Fitting a helical minibinder to an HxlR-type helix-turn-helix protein

This site poses a problem of mixed chemistry. Greasy leucine and isoleucine side chains lie among exposed backbone groups, polar side chains and charges of both signs. A binder has to cover the hydrophobic parts without stranding the polar ones, which give up their water when a partner arrives.

The target is an HTH hxlR-type domain-containing protein from Pseudomonadota, possibly one domain of the full protein: MKWSELSDNWCPVARTLSVLGDRWTLLILRDCLLGLSRFEQFAESSGMTRHILADRLKRLVEAGILVRNPYSEAPKRYDYILTEKGQELAPALMTLRDWGKKHLPVRRASTS

The starting binder has 73 residues and meets the target with two helices: MSKEEKRAKRRRERILKRRERDFKKLIKRYKRRLKKAKKAGDKERAERLETLLKLMKKQAKIQKELIKDELKN

Here is the predicted structure of the unmutated complex.
């Protein structure tokens, strides 16, 4: 299913999925809320390929959830900062975290 | 709580506190950039940096609440 097909749906949840309906996108947002702001930080945190990460960050900037700001010119590198629109997603992510803690516990003790 | 659970909790706590300190350092860097832009008379850059700092300060409050909630048990 294409992202654009969800964006015209009558259901607001479906329209939200046109922006957030990807596991990598939600993990990037979690990382932003926890204070990560740079490409290398996101890459190290999630283990997604750099190609996928670049695509998802671009989509989040285009959707107005993140704004990017350069912090280096040679090479050009950016801070990715949550907008107010992006910050409004914090309660939803906290609900998903709490649900996961309750219903999907780690099966073996491990450090993360 | 087991010894393993206590160790995992302390490690998570250290990671979250480090991220909070790092984000506060990022805010400080942006405050220094804003001062430089104002001294240079770069009105557009100063306005952009003020907007970004407002967002980052609000995010720092959200982050603080998230960390407090995470460490609550």
């Amino acid at each position: 299913m294409k992202w654009s097909e969800l964006s015209d749906n009558w259901c607001p949840v479906a329209r939200t999925l046109s922006v957030l309906g990807d596991r990598w996108t939600l993990l990037i947002l979690r990382d932003c809320l926890l204070g990560l702001s740079r490409f290398e930080q996101f890459a190290e945190s999630s283990g997604m390929t750099r190609h996928i990460l670049a695509d998802r960050l671009k989509r989040l900037v285009e959707a107005g959830i993140l704004v990017r700001n350069p912090y280096s010119e040679a090479p050009k590198r950016y801070d990715y900062i949550l907008t107010e629109k992006g910050q409004e997603l914090a309660p939803a992510l906290m609900t998903l975290r709490d649900w996961g803690k309750k219903h999907l516990p780690v099966r073996r003790a491990s450090t993360s | 709580m087991s010894k393993e659970e206590k160790r995992a909790k302390r490690r998570r706590e250290r990671i979250l506190k480090r991220r909070e300190r790092d984000f506060k350092k990022l805010i400080k860097r942006y405050k220094r950039r804003l001062k430089k832009a104002k001294k240079a008379g770069d009105k557009e850059r100063a306005e952009r940096l003020e907007t970004l700092l407002k967002l980052m300060k609000k995010q720092a409050k959200i982050q603080k609440e998230l960390i407090k909630d995470e460490l609550k048990n």

Every structure and effect here is computed, by comparing modelled interfaces, and none is measured. Each step makes one or two replacements in the parent sequence, meaning the best binder so far.

Step 1. What changing phenylalanine 23 to histidine and tyrosine 30 to isoleucine does is sharply reduce predicted binding. In the parent's first helix, Phe23 rests on the target's Gly35, while Tyr30 hydrogen-bonds to the target's Asn69 and Asp79 and packs against them and Ile81. The variant has no reliably placed complex, so its contacts cannot be read. Histidine is more polar than phenylalanine and isoleucine has no hydroxyl, so either could be responsible.

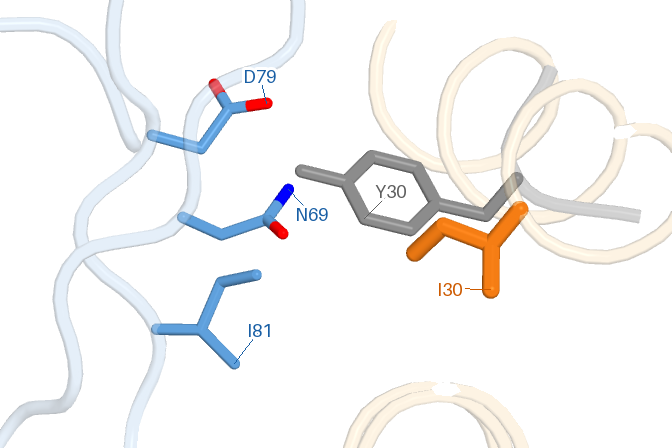
Tyrosine 30 to isoleucine near target Asn69, Asp79 and Ile81, with the old side chain gray, the new one orange and the target's residues blue. Here and below, any dashes link polar atoms that lie close in one sampled model; the text counts only contacts that most of the models share.

Step 2. When the replacement of glutamate 65 with lysine enters the parent sequence, modelled binding is essentially unchanged. This position is on the second helix, and neither side chain keeps a lasting contact with the target. That probably explains why even a charge reversal passes unnoticed. The parent stays.

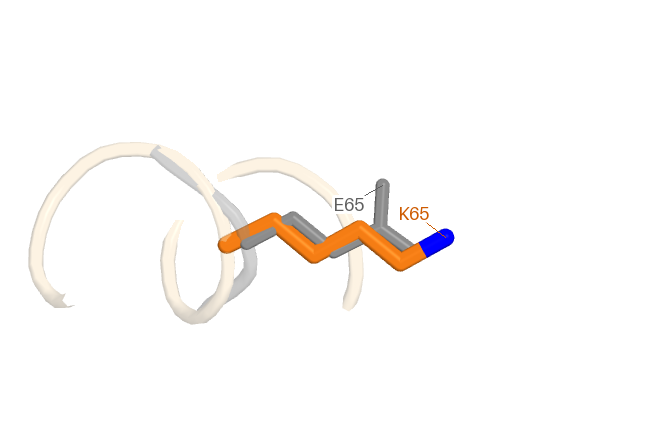
Glutamate 65 to lysine, with no target residue near enough to draw.

Step 3. The binder is changed from tyrosine 30 to leucine, and what follows is a large loss of predicted binding. Leucine only grazes the target's Asn69, giving up the hydrogen bonds to Asn69 and Asp79 and the packing on Ile81. This time the replacement stands alone, and it suggests that hydrophobicity is not enough here: the patch seems to need a long, flat side chain with a polar tip.

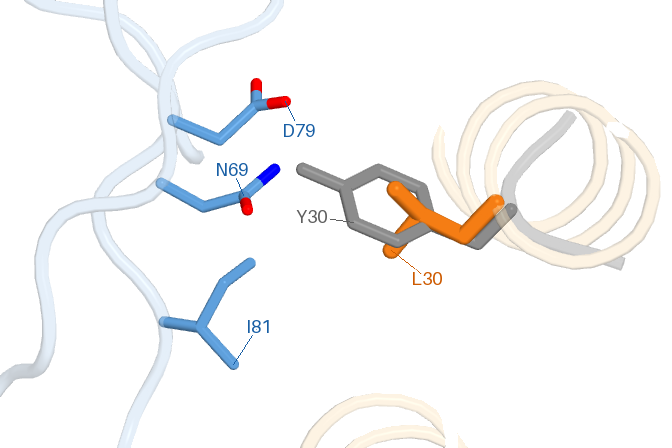
Tyrosine 30 to leucine beside target Asn69, Asp79 and Ile81.

Step 4. Changing glutamate 4 to alanine basically leaves predicted binding as it was. The residue sits near the start of the first helix and has no consistent partner on the target in either form. Its charge appears dispensable, but removing it gains nothing, so the parent is kept.

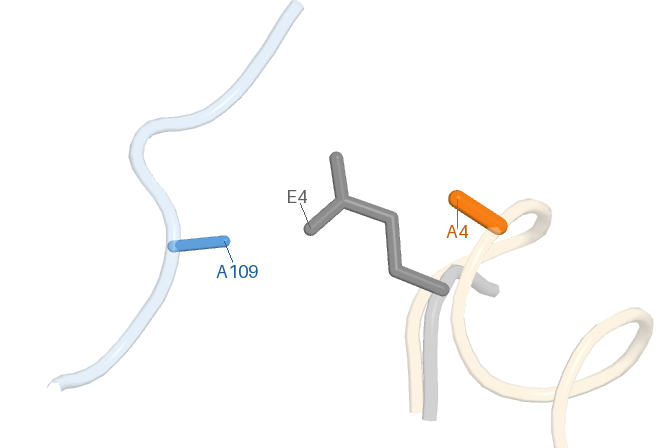
Glutamate 4 to alanine, shown with target Ala109.

Step 5. When glutamine 63 is changed to phenylalanine, computed binding stays about level. From the second helix, Gln63 packs on the target's Leu34 and hydrogen-bonds to its backbone. Phenylalanine cannot make that bond, but it lies across both Leu34 and Gly35. The extra nonpolar contact may offset the lost polar one, and the parent stands.

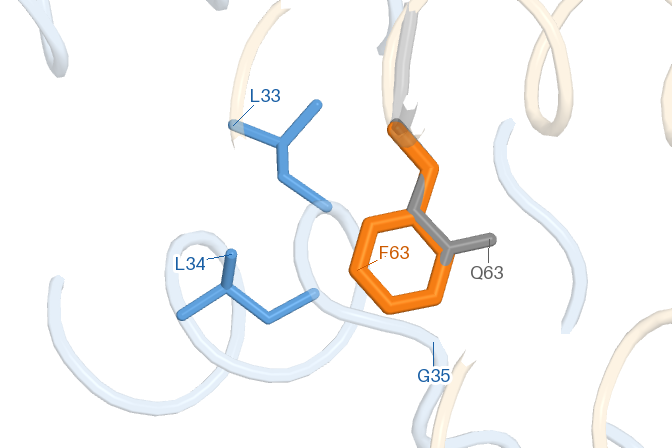
Glutamine 63 to phenylalanine near target Leu33, Leu34 and Gly35.

Step 6. The replacement is aspartate 69 to glutamate, with no net effect on predicted binding. The binder's Asp69, late in the second helix, forms a salt bridge with the target's Arg97 but also sits near the negative Asp98. The longer glutamate only brushes Arg97 and Lys101. An attraction and a repulsion fade together and may roughly cancel. Aspartate stays.

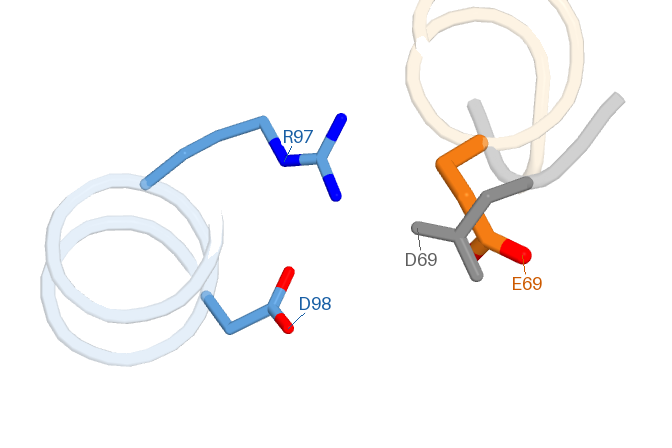
Aspartate 69 to glutamate beside target Arg97 and Asp98.

Step 7. What changing tyrosine 30 to methionine and arginine 33 to lysine does is reduce predicted binding. Methionine makes only glancing contact with the target's Asn69 and Asp79, without tyrosine's hydrogen bonds. Arg33, one turn along, packs on the target's Tyr71, whereas lysine just skims Pro70 and Tyr71. The binder's Arg48 also loses its bond to Asn69. The result fits a need for tyrosine, though the two replacements cannot be separated.

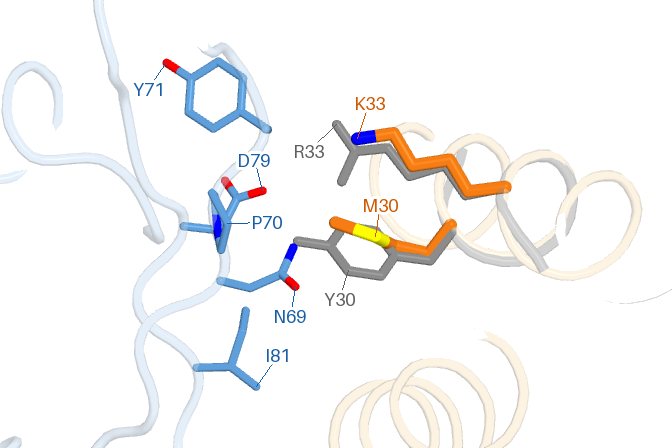
Tyrosine 30 to methionine and arginine 33 to lysine, with target Asn69, Pro70, Tyr71, Asp79 and Ile81.

Step 8. When glutamate 4 is changed to glycine, modelled binding hardly moves. Like glutamate and alanine, glycine makes no lasting contact with the target. It tends to loosen helices, but so close to the end of the chain any fraying probably stays clear of the interface. The parent is retained.

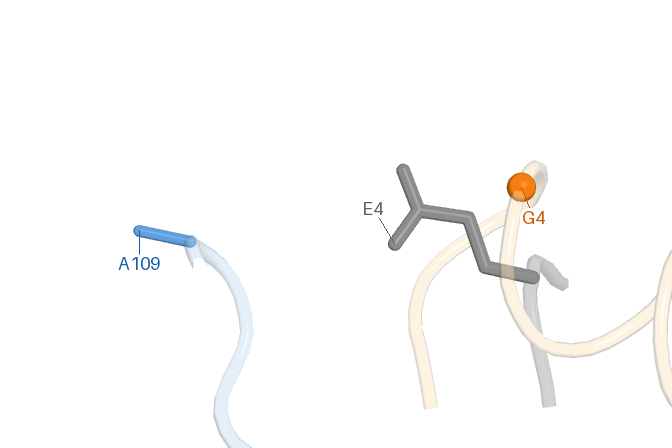
Glutamate 4 to glycine, shown with target Ala109.

Step 9. The binder takes two replacements, arginine 19 to glutamine and arginine 29 to glutamate, and what follows is stronger predicted binding. Both are in the first helix. Gln19 packs on the target's Leu36, as arginine did. Arg29 sat close to the target's Arg38, and glutamate removes that repulsion without yet finding a steady partner, although the binder's Arg33 now approaches Arg38. Shedding positive charge may suit this face, but the step cannot divide the credit. Both replacements pass into the new parent sequence.

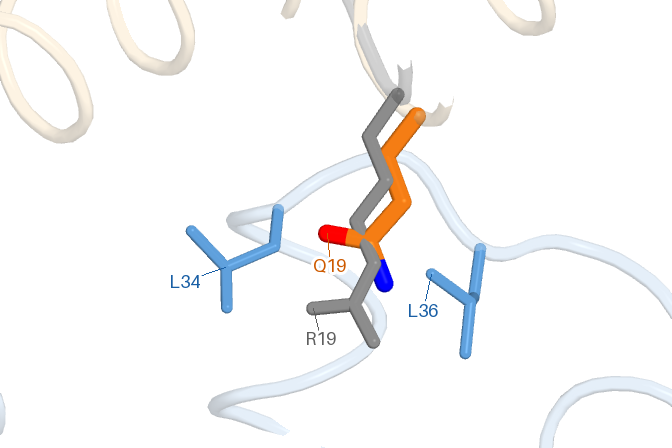
Arginine 19 to glutamine near target Leu34 and Leu36.

Step 10. Changing leucine 26 to alanine and leucine 52 to tryptophan cuts predicted binding severely. Leu26 in the first helix packs on the target's Asp79, which alanine cannot reach. Leu52 in the second helix rests on the target's Asn69 and Ile81, while tryptophan spreads across Val67 to Asn69 and Asp79 to Ile81. Meanwhile the binder's Tyr30 loses its hydrogen bond to Asn69 and its packing on Asp79. The big ring may crowd the tyrosine, or alanine may leave it unsupported. Either way, touching more residues does not guarantee a better fit.

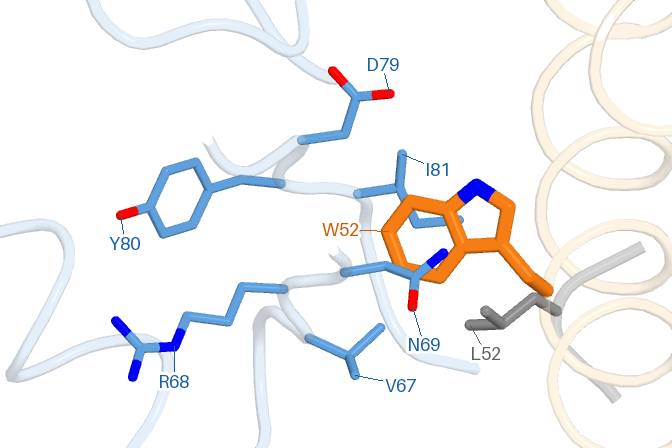
Leucine 52 to tryptophan against target Val67, Arg68, Asn69, Asp79, Tyr80 and Ile81.

Step 11. When leucine 55 is changed to phenylalanine and glutamine 63 to leucine, computed binding is much the same. Phe55, in the second helix, keeps leucine's packing on the target's Thr83 and Glu84 and its backbone hydrogen bond to Gln87, but trades Ile81 for Val67. Leu63 still covers the target's Leu34, without glutamine's hydrogen bond. Both positions seem tolerant of other sizeable side chains, and neither replacement is kept.

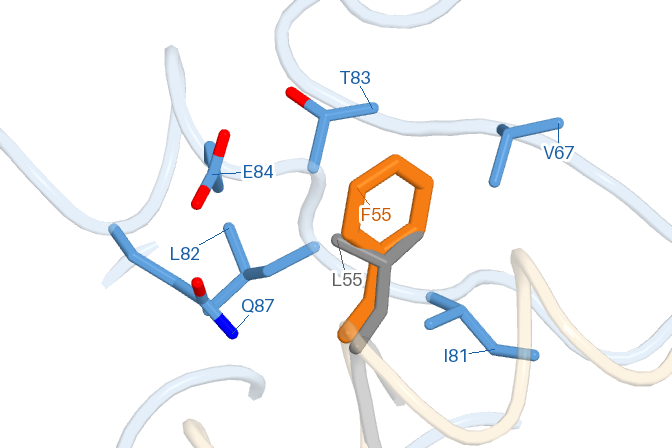
Leucine 55 to phenylalanine among target Val67, Ile81, Leu82, Thr83, Glu84 and Gln87.

Step 12. The binder is changed from arginine 33 to serine and from glutamate 70 to glutamine, and predicted binding is impaired. Serine escapes the repulsion from the target's Arg38 but is too short to pack on Tyr71. Near the end of the second helix, neutral Gln70 gives up the salt bridge to the target's Arg97 and only brushes it. The binder's Tyr30 and Leu52 also slip off Ile81. Either replacement could account for the decline.

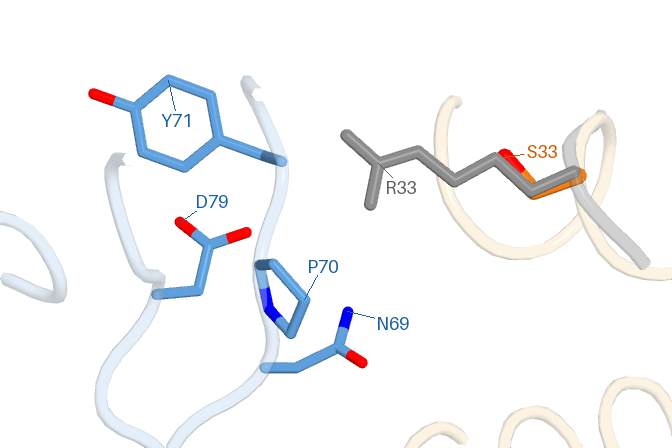
Arginine 33 to serine near target Asn69, Pro70, Tyr71 and Asp79.

Step 13. What changing glutamine 59 to asparagine does is boost predicted binding. In the middle of the second helix, Gln59 hydrogen-bonds to the backbone of the target's Cys32 and Leu33 and packs on Leu33. Asparagine, one methylene shorter, keeps only the Cys32 bond, while the binder's Arg48 gains a bond to the backbone of the target's Arg68. The local contacts alone do not explain the gain, but a shorter amide may let the helix settle more comfortably. This variant becomes the parent sequence.

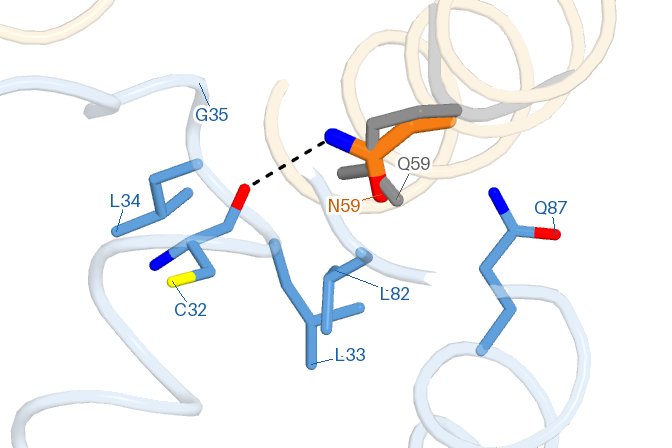
Glutamine 59 to asparagine among target Cys32, Leu33, Leu34, Gly35, Leu82 and Gln87.

Step 14. When glutamine 19 returns to arginine and methionine 56 is changed to leucine, modelled binding is weakened. Position 19 still packs on the target's Leu36, and position 56, in the second helix, still packs on Ile81. The visible difference lies at the binder's Asn59, which leaves the target's Cys32 for Gln87 and the backbone of Leu82. This pair alone cannot show which replacement matters.

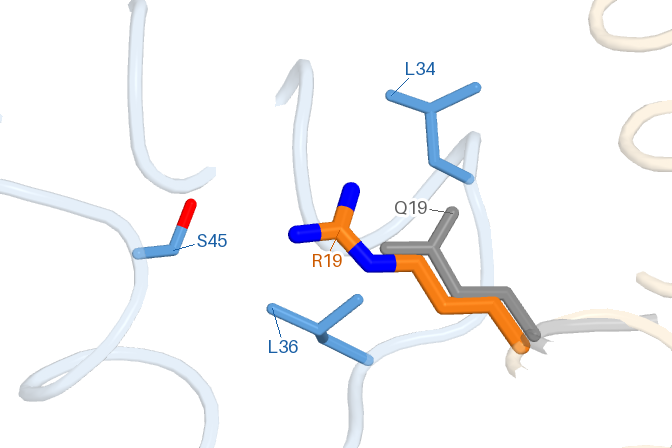
Glutamine 19 to arginine near target Leu34, Leu36 and Ser45.

Step 15. The only replacement is glutamine 19 to arginine, and what follows is weaker predicted binding. Packing on the target's Leu36 persists, and the binder's Asn59 again swings from Cys32 to Leu82 and Gln87. Arginine is therefore enough to cause a loss without Leu56, which suggests that Gln19 contributed in step 9. The direct contacts do not say why, though a neutral amide may sit more easily against leucine than a bulky charged group does.

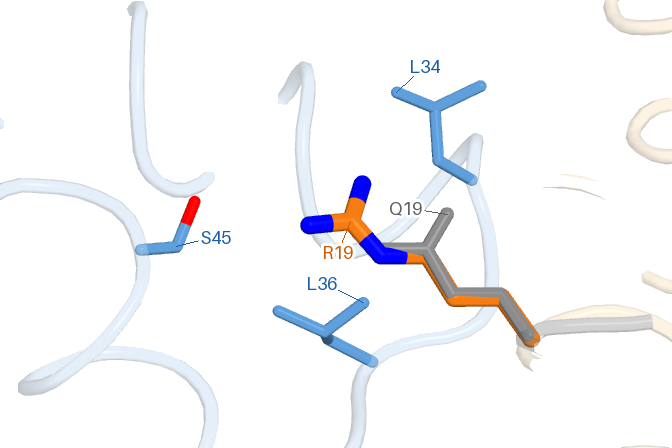
Glutamine 19 to arginine as a lone replacement, with target Leu34, Leu36 and Ser45.

Step 16. Changing leucine 26 to glycine and arginine 48 to aspartate greatly reduces predicted binding. Arg48 reaches from the second helix to hydrogen-bond with the target's Asn69 and the backbone of Arg68. Aspartate is short, cannot donate those bonds and finds no steady partner. Leu26 only grazes the target's Ser37, Arg38 and Asp79 in this parent, but glycine loses even that and may destabilize the middle of its helix. The two effects cannot be told apart.

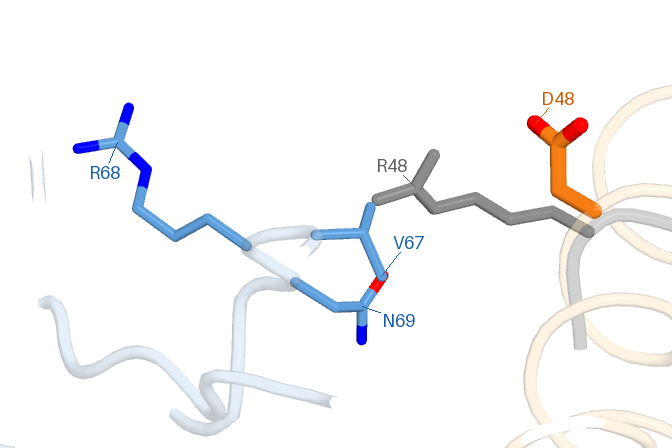
Arginine 48 to aspartate near target Val67, Arg68 and Asn69.

Step 17. When phenylalanine 23 is changed to isoleucine, computed binding is weakened. Both residues pack on the target's Gly35, but with isoleucine the binder's Gln63 moves from Leu34 to the backbone of Cys32, and Asn59 shifts to Leu82 and Gln87. Glycine leaves its backbone exposed, and a flat ring probably covers that surface better than a branched chain does. Phenylalanine stays.

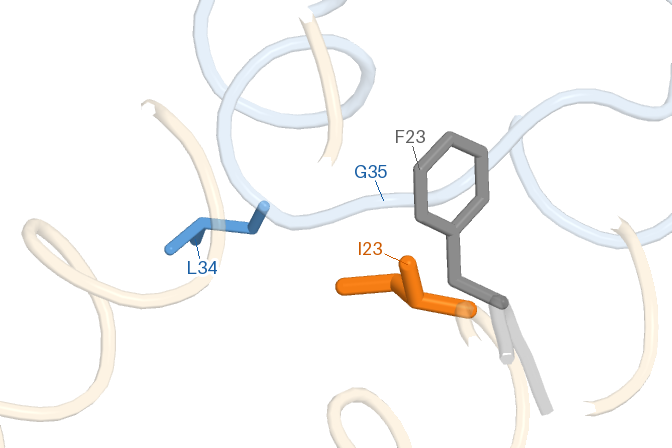
Phenylalanine 23 to isoleucine beside target Leu34 and Gly35.

Step 18. The binder is changed from glutamine 19 to arginine and from asparagine 73 to aspartate, and predicted binding declines. At the binder's tail, Asp73 turns a faint contact with the target's Lys101 into a salt bridge. Arg19 packs on the target's Leu36, and the binder's Asn59 once more leaves Cys32. Any benefit from the new ion pair, probably well exposed to water, does not make up for the arginine.

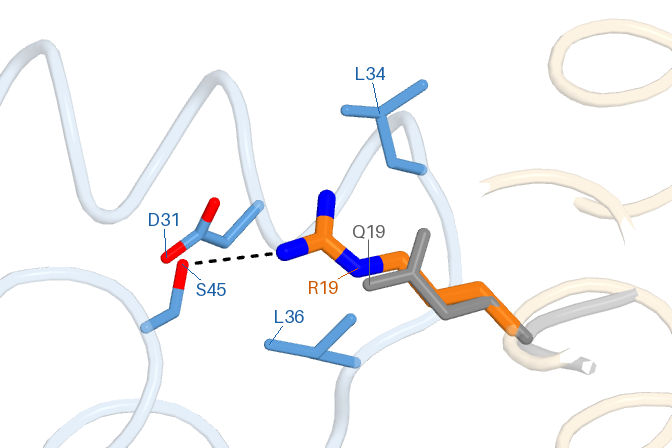
Glutamine 19 to arginine with target Asp31, Leu34, Leu36 and Ser45.

The best design comes from step 13 and carries arginine 19 to glutamine, arginine 29 to glutamate and glutamine 59 to asparagine. It is predicted to bind better than the start, through a confidently modelled interface in which Glu29 forms a salt bridge with the target's Arg38.

Its sequence is: MSKEEKRAKRRRERILKRQERDFKKLIKEYKRRLKKAKKAGDKERAERLETLLKLMKKNAKIQKELIKDELKN

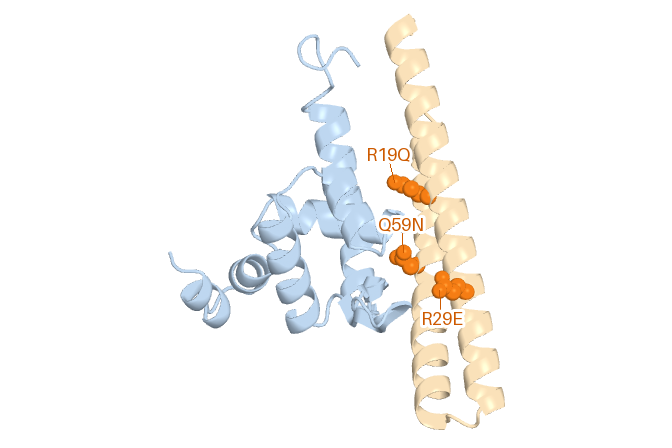
The final complex, with the target pale blue, the binder pale orange and the side chains that differ from the start as orange spheres.

So what does this target want? Over its Asn69, Asp79 and Ile81, the predictions favor tyrosine at binder position 30, supplying both a ring and a hydroxyl. Around it they favor keeping Leu26, Arg33, Arg48 and Leu52, although those were only replaced in pairs. Along the target's stretch from Cys32 to Arg38, they favor a flat ring at binder position 23, neutral glutamine at 19 and the short amide of asparagine at 59. Glutamate at 29 complements the target's Arg38, but was never tested alone.

The binder's Leu55, Met56, Ile62 and Leu66 supply further nonpolar packing, and its acidic tail faces the target's Arg97 and Lys101. Binder positions 55 and 63 appear to accept other large hydrophobic residues, 69 takes either acid, and 4 and 65 tolerate the changes tried. The predictions argue against aliphatic side chains at 30, isoleucine at 23 and arginine at 19. They also warn against shrinking 26 while enlarging 52 or making 48 acidic, and against giving up Arg33 and Glu70 together.